# Fitting a helical minibinder to a putative pre-16S rRNA nuclease

A surface that mixes charged groups, exposed backbone and hydrophobic side chains poses a chemical problem: a binder must cover the nonpolar patches while replacing the hydrogen bonds that polar groups make with water. The site on this putative pre-16S rRNA nuclease from Pseudomonadota is such a surface. All structures and binding effects described here are computed predictions, not experimental measurements.

Target sequence: MPEAAAATSAALPARGTLLGFDFGLARVGVAVGELETGQASALVTISGEANAPRFAAIEKLLAEWHPVALVVGIPSHLDGTPHEMTARCRRFANQLHGRYGLPVLECDERLSSAEAERSLAGAGRKRWQDRKPLLDAVAAQIILQHFLDATRNDAQP

Starting binder sequence: MDEDEVHEVFHRRNMSLLEKLSDGGISGERRAALEREEDQLHKDYRDWKAQYRRDYDLIDRGLLPQ

The predicted pose of the binder on its target:
Amino acid sequence: MPEAAAATSAALPARGTLLGFDFGLARVGVAVGELETGQASALVTISGEANAPRFAAIEKLLAEWHPVALVVGIPSHLDGTPHEMTARCRRFANQLHGRYGLPVLECDERLSSAEAERSLAGAGRKRWQDRKPLLDAVAAQIILQHFLDATRNDAQP
Amino acid sequence: MDEDEVHEVFHRRNMSLLEKLSDGGISGERRAALEREEDQLHKDYRDWKAQYRRDYDLIDRGLLPQ
Repeated sequence: MPEAAAATSAALPARGTLLGFDFGLARVGVAVGELETGQASALVTISGEANAPRFAAIEKLLAEWHPVALVVGIPSHLDGTPHEMTARCRRFANQLHGRYGLPVLECDERLSSAEAERSLAGAGRKRWQDRKPLLDAVAAQIILQHFLDATRNDAQP
Repeated sequence: MDEDEVHEVFHRRNMSLLEKLSDGGISGERRAALEREEDQLHKDYRDWKAQYRRDYDLIDRGLLPQ
């Protein structure tokens, strides 16, 4: 397996900012992470289905944070089979690379937004329906954190 | 305060703002005020990182003590 993981580790500098993305049709969750600390945090959620405002918001984030690379979560079922959103997430990754010229790395996302949603929704259904943008940003954090953890493990001799 | 501690402070404050901004019942005035707080928090964190990276570069070149 895993020439992609080794290539990913070899391609990244020791320091720099990453932005991670949880792509969805209605919203895009965004996280920021630092190679120095290996830590990610939820950042914002971009709402709206239209491409022009969506990519304008992303461009603003790139201008503010100057990431050295981008990470996109690629969903799969727990058994590793493709999810219905897999192709859409790969297309989003390709659009980021094509528009901005930055390295775009894919992170296999086996844990779904449903797990994050259940964790946050335990107290009441109505409260969590109003907090879906929070869930998307947290999912992006989880994706980026998984990527950073895998990168550190691969870097060990 | 070291970089992991600063990151944790940023994370906690940003999560609190995201939670408040995710509330569909807030007024437009309150949303705008929260967005200004979010912008300021993000700027403060970016400014800190820029300074931290400059200091690290100086340490690598022997211009600051570790």

The 66-residue binder uses two helices. The first crosses the target strand from Gln39 to Leu43 and reaches the helical residues Arg131 and Leu134. The second covers the target's Trp65 and Glu34 and the loops bearing Arg15 and Glu36. Each variant is made from, and compared with, the best design so far, called the template.

## L18I

L18I leaves predicted binding essentially unchanged. Leu18, in the binder's first helix, rests on target Ala42 and Leu43. Isoleucine keeps both contacts and also reaches target Leu134, with no evident benefit, so leucine stays.

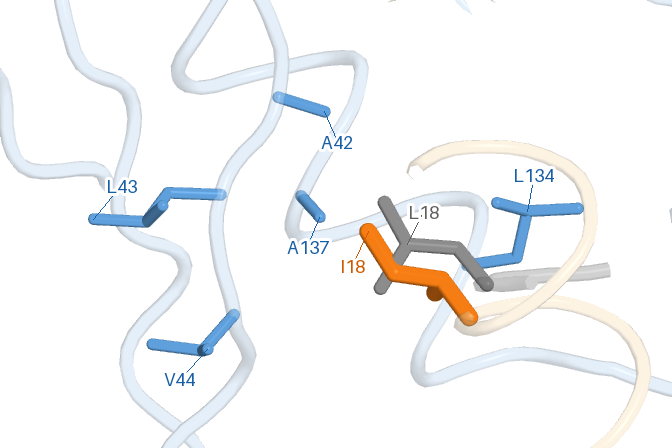
L18I near Ala42, Leu43 and Leu134, with the old side chain gray, the new one orange and target residues blue. These views use one predicted model apiece and draw its polar contacts as dashes; some don't hold up in repeat predictions, and the text doesn't count them.

## E19I

With E19I, predicted affinity is higher. The first helix gives up a salt bridge to target Arg131, and isoleucine only grazes target Leu134, while binder His7 gains a hydrogen bond to target Ser41. The local contacts do not readily explain the gain, though a nonpolar residue may cost less to desolvate here. This variant becomes the template.

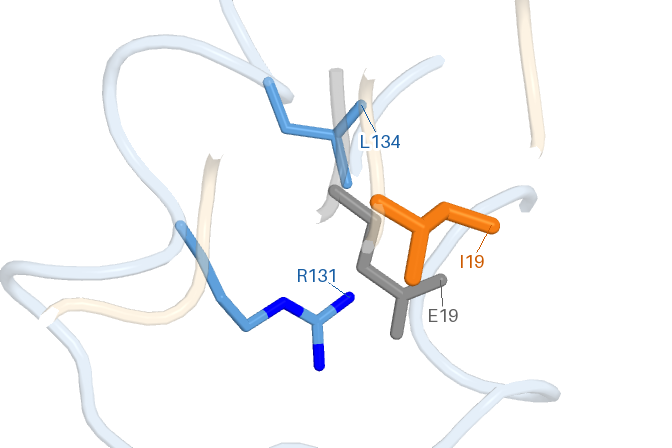
E19I beside target Arg131 and Leu134.

## K49L

The modelled interface improves greatly with K49L. In the template, this second-helix lysine lies against target Glu34 without forming a salt bridge, and leucine keeps that contact. Glu34 gains hydrogen bonds from binder His7 and Tyr45 while losing its salt bridge to binder Arg53. Leucine may let the carboxylate settle among better-placed partners. K49L is carried forward.

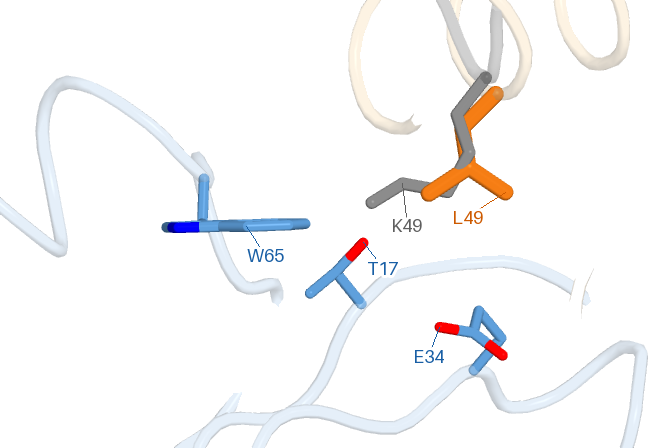
K49L among target Thr17, Glu34 and Trp65.

## L18F/D60Q

L18F/D60Q sharply reduces predicted binding. Binder residue 18 shifts from target Ala42 to Leu134 and Ala137, and neutral Gln60 in the second helix loses the aspartate's salt bridge to target Arg15. Either change could be costly, and this variant alone cannot separate them.

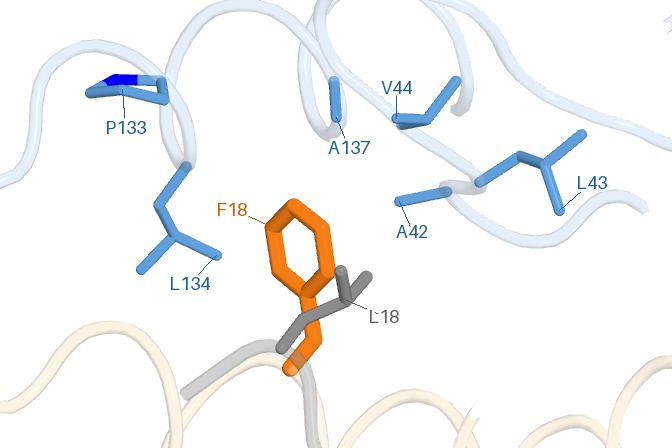
L18F with target Ala42, Leu134 and Ala137.

## H7Y

Predicted affinity is far lower for H7Y. Binder His7 hydrogen-bonds to target Glu34 and Ser41 while lying against Gln39 and Ala40. With tyrosine, no reliable binding arrangement emerges. The longer phenol probably cannot reproduce the geometry of the two imidazole nitrogens.

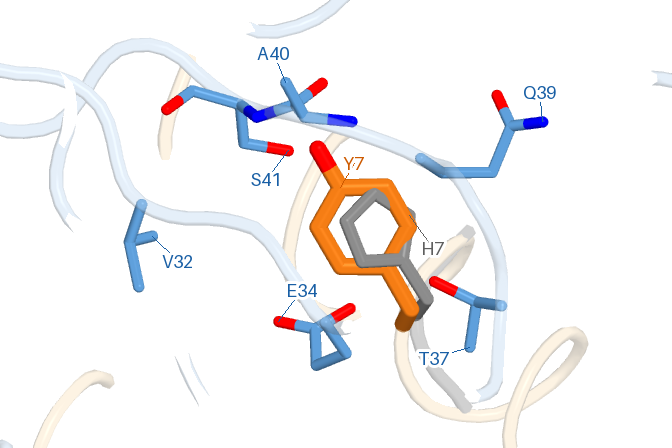
H7Y, overlaid on the template's pose, near target Glu34, Gln39 and Ser41.

## L18F

With L18F alone, the modelled interface deteriorates markedly. The ring keeps target Ala42 and adds Leu43, Leu134 and Ala137, but binder His7 loses its hydrogen bond to target Glu34. Bulk at position 18 may disturb the seating of the whole first helix, and it does harm even without D60Q.

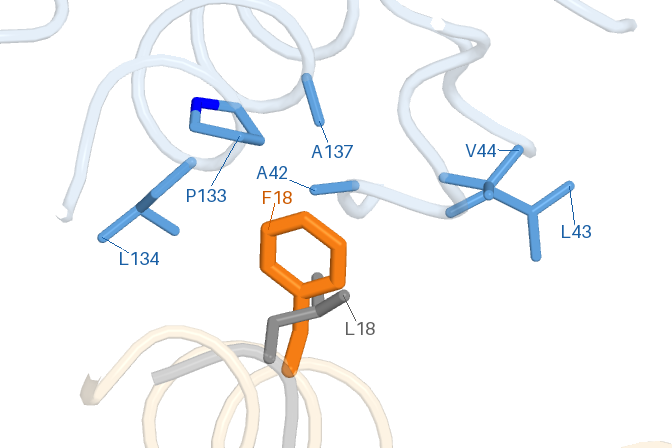
L18F amid target Ala42, Leu43, Leu134 and Ala137.

## S22M

S22M lowers predicted affinity. The binder's small serine fits against target Arg131 and Leu134, whereas methionine trades Arg131 for Pro133. This end of the first helix seems ill suited to a long nonpolar chain.

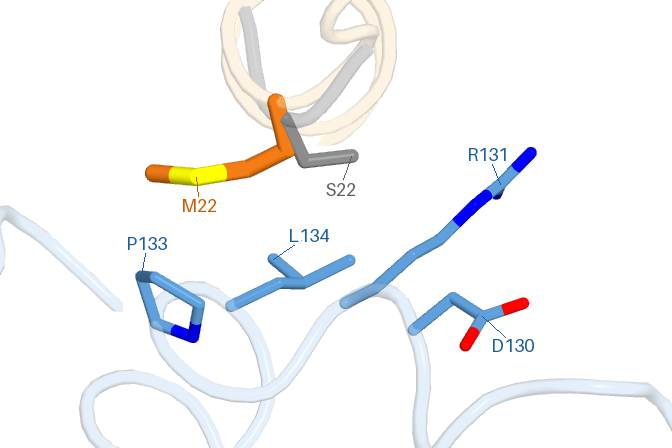
S22M next to target Arg131, Pro133 and Leu134.

## R53L

Predicted binding is greatly reduced by R53L. Arg53, in the binder's second helix, touches target Gly16, hydrogen-bonds to Thr17 and pairs with the charge of Glu36. Leucine can supply neither polar interaction, which may be why the variant cannot be placed with confidence.

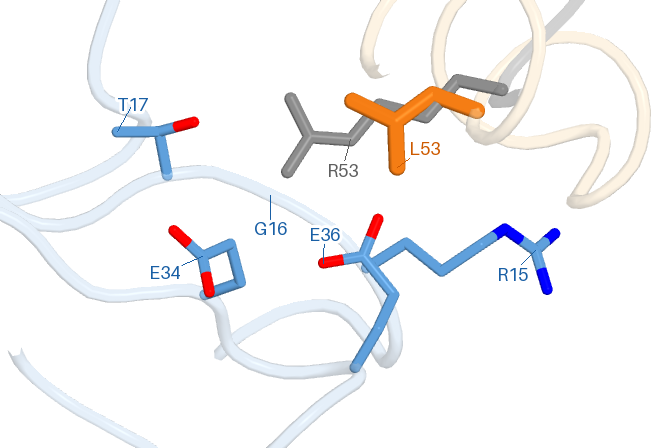
R53L, overlaid on the template's pose, near target Gly16, Thr17 and Glu36.

## E3H/N14W

For E3H/N14W, predicted affinity is much lower. Binder residue 3 lets go of target Thr37. At binder position 14, tryptophan reaches target Val32, Ser41, Leu43 and Trp65 but sacrifices the asparagine's hydrogen bond to the Ala42 backbone. Covering that backbone without a partner is plausibly costly, although neither mutation is tested alone.

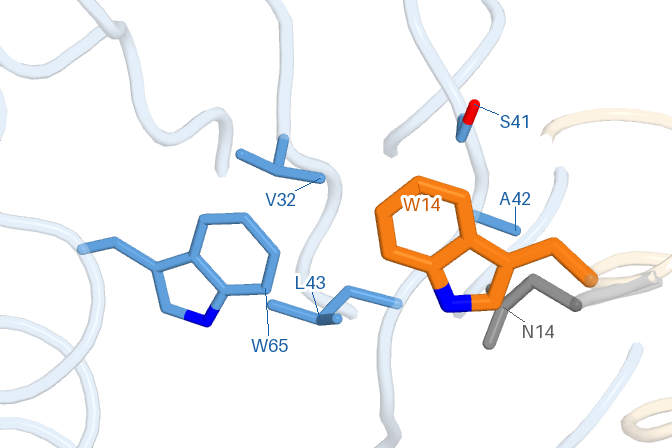
N14W among target Val32, Ser41, Ala42, Leu43 and Trp65.

## R53P

The modelled interface deteriorates severely with R53P. The arginine's contacts give way to a backbone hydrogen bond with target Arg15, the binder shifts, and its Asp60 loses the salt bridge to Arg15. Proline removes the charged group and may also distort the helix.

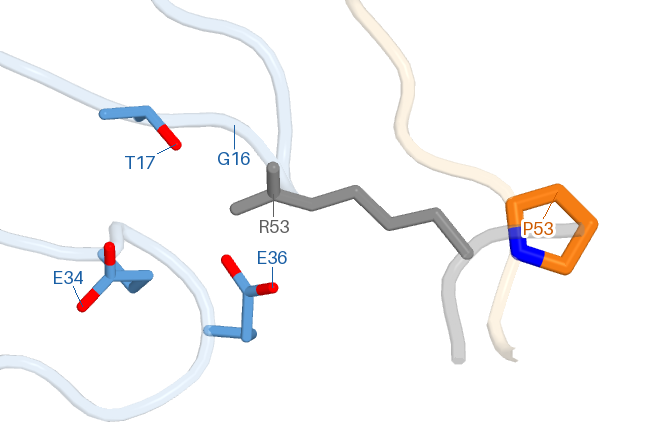
R53P with target Gly16, Thr17, Glu34 and Glu36.

## M15E/R53L

M15E/R53L strongly reduces predicted binding, and no dependable complex is modelled. Binder Met15 lightly brushes target Ala42, Leu134, Val138 and Gln141, a largely nonpolar setting for a carboxylate. However, R53L is very damaging by itself, so the effect of M15E remains unknown.

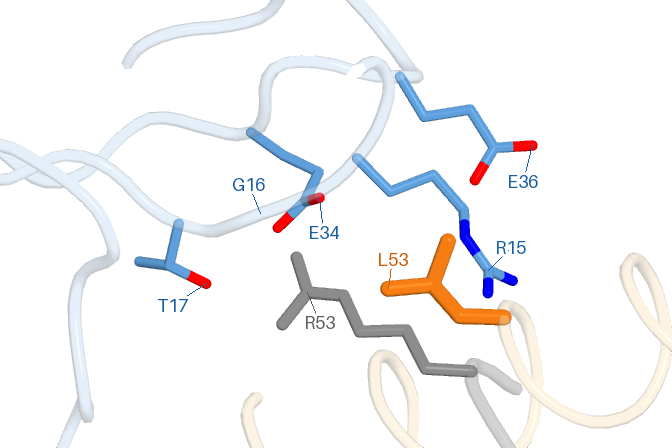
R53L beside target Arg15, Thr17 and Glu36.

## L18R/L49Y

Predicted affinity drops steeply with L18R/L49Y. The template's leucines contact target Ala42 and Glu34, respectively, whereas the variant finds no convincing placement. A charge beside a hydrophobic patch, a large ring crowding Glu34, or both could be responsible.

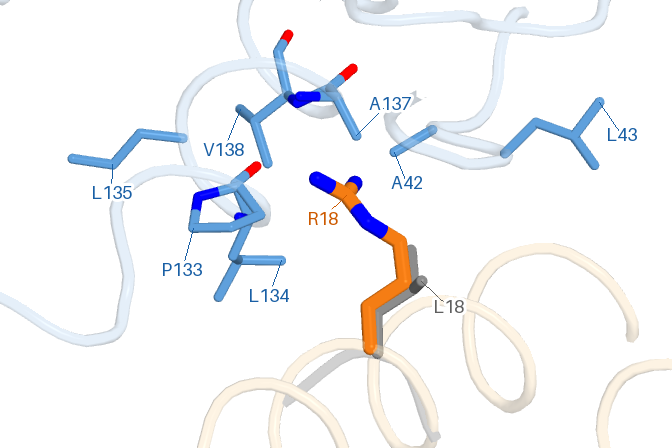
L18R, overlaid on the template's pose, near target Ala42, Leu43 and Leu134.

## I19V

Predicted binding is about the same with I19V. Light contacts with target Arg131 and Leu134 are replaced by a backbone hydrogen bond to Arg131. Either branched nonpolar residue appears adequate, and the template keeps Ile19.

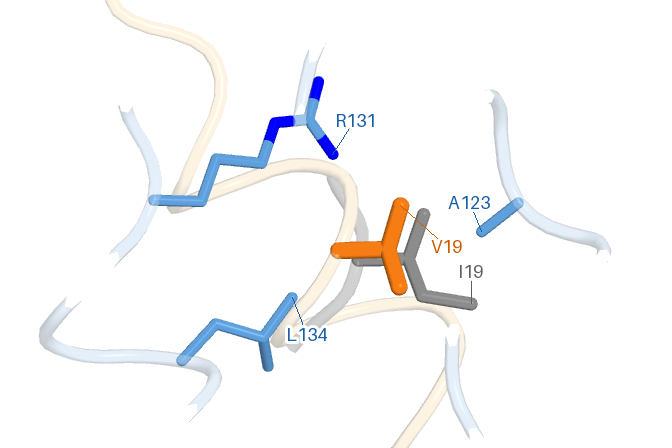
I19V with target Ala123, Arg131 and Leu134.

## E3Y

E3Y reduces predicted binding. Near the binder's amino terminus, tyrosine retains the contact with target Thr37, adds Glu34 and hydrogen-bonds to Glu36. Meanwhile, binder Tyr52 loses contact with Glu36, and binder His7 with target Ala40. The new ring may compete for surface that is already in use.

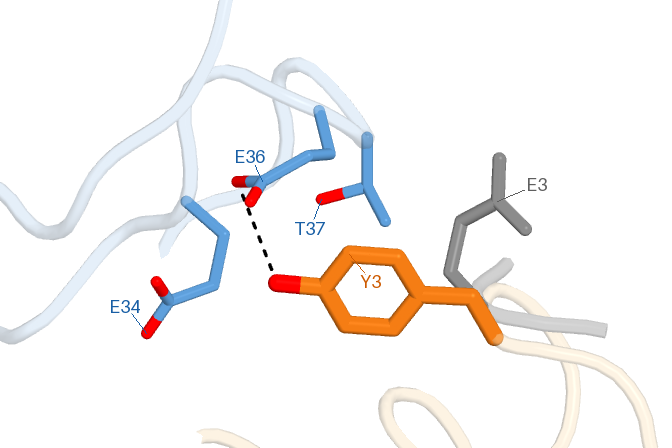
E3Y against target Glu34, Glu36 and Thr37.

## H42V

The modelled interface deteriorates with H42V. Both side chains at this second-helix position touch target Leu43 and Trp65, although binder Phe10 loses contact with target Val32. The contacts explain little here, but valine's smaller surface and weaker helix preference may contribute.

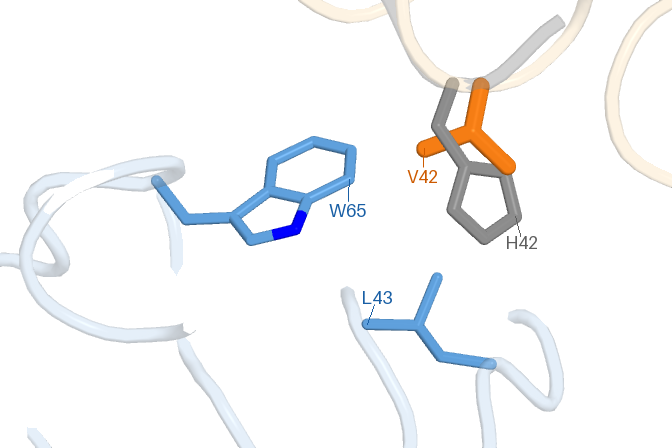
H42V beside target Leu43 and Trp65.

## I19D/S22D

I19D/S22D gives far lower predicted affinity. Both binder positions face target Arg131 and Leu134, yet the nearby positive charge does not secure a well-defined complex. Aspartates may be expensive to desolvate beside leucine and may weaken the helix. Their separate effects are unresolved.

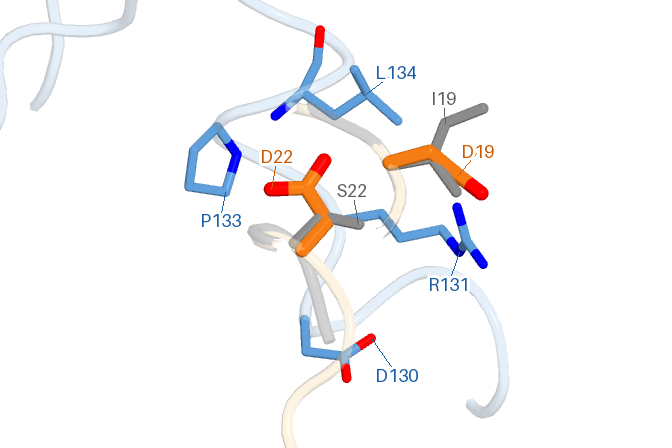
I19D/S22D, overlaid on the template's pose, near target Asp130, Arg131 and Leu134.

## H7W

With H7W, predicted binding is much reduced. The indole spreads over target Glu34, Thr37, Gln39, Ala40 and Ser41 but makes neither of the histidine's hydrogen bonds, and binder Tyr45 also loses its bond to Glu34. As with H7Y, polar geometry appears to matter more than ring size.

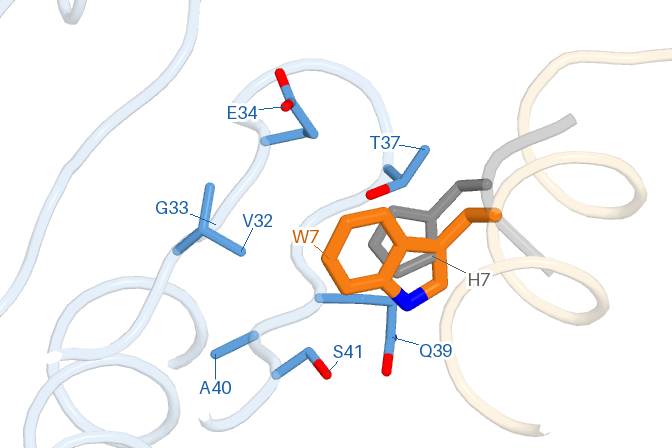
H7W among target Glu34, Thr37, Gln39 and Ser41.

## D4M/Y56Q

Predicted affinity is higher with D4M/Y56Q. In the first helix, Asp4 only skims target Thr37, whereas methionine settles against both Thr37 and Gln39. In the second, Gln56 preserves the tyrosine's contact with target Arg15. The added packing is a plausible cause, but neither mutation can be credited alone. Both enter the template.

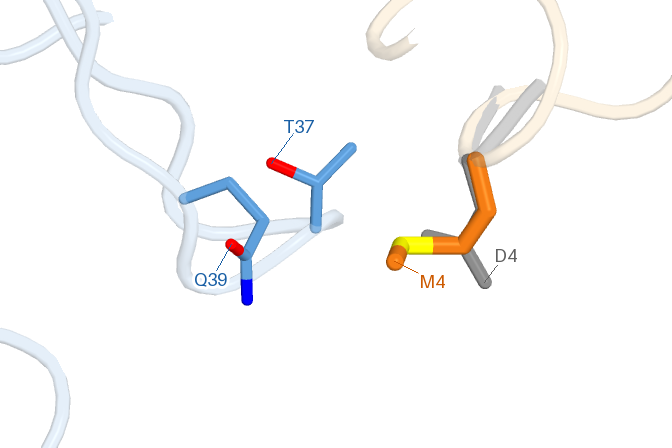
D4M beside target Thr37 and Gln39.

## D4M/E19I/K49L/Y56Q

The best design of the series combines these four mutations. Its interface is modelled with confidence, and its predicted affinity is far higher than that of the starting binder.

Final binder sequence: MDEMEVHEVFHRRNMSLLIKLSDGGISGERRAALEREEDQLHKDYRDWLAQYRRDQDLIDRGLLPQ

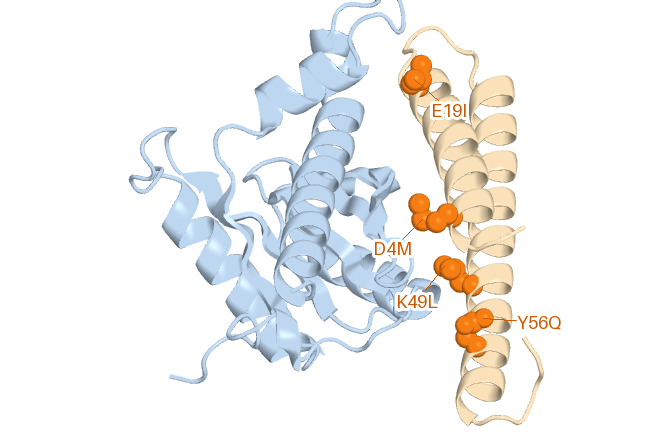
The final complex, with the target pale blue, the binder pale orange and side chains that differ from the start as orange spheres.

## What this target wants from a binder

The predictions favor two precise polar anchors: histidine at binder position 7, bonding to target Glu34, and arginine at 53, engaging target Thr17 and Glu36. The binder's His11, Asn14, Tyr45, Arg46 and Asp60 extend this polar network, though none is tested by a single mutation.

Around the anchors, the models prefer moderately sized binder side chains: leucine at 49, leucine or isoleucine at 18, isoleucine or valine at 19, histidine at 42 and a small serine at 22. Met4 and Gln56 are favored as a pair.

They disfavor large aromatic rings at binder positions 3, 7 and 18, methionine at 22, paired aspartates at 19 and 22, and the loss of Arg53. On this surface, extra contact tends to lower predicted affinity when it displaces well-placed hydrogen bonds.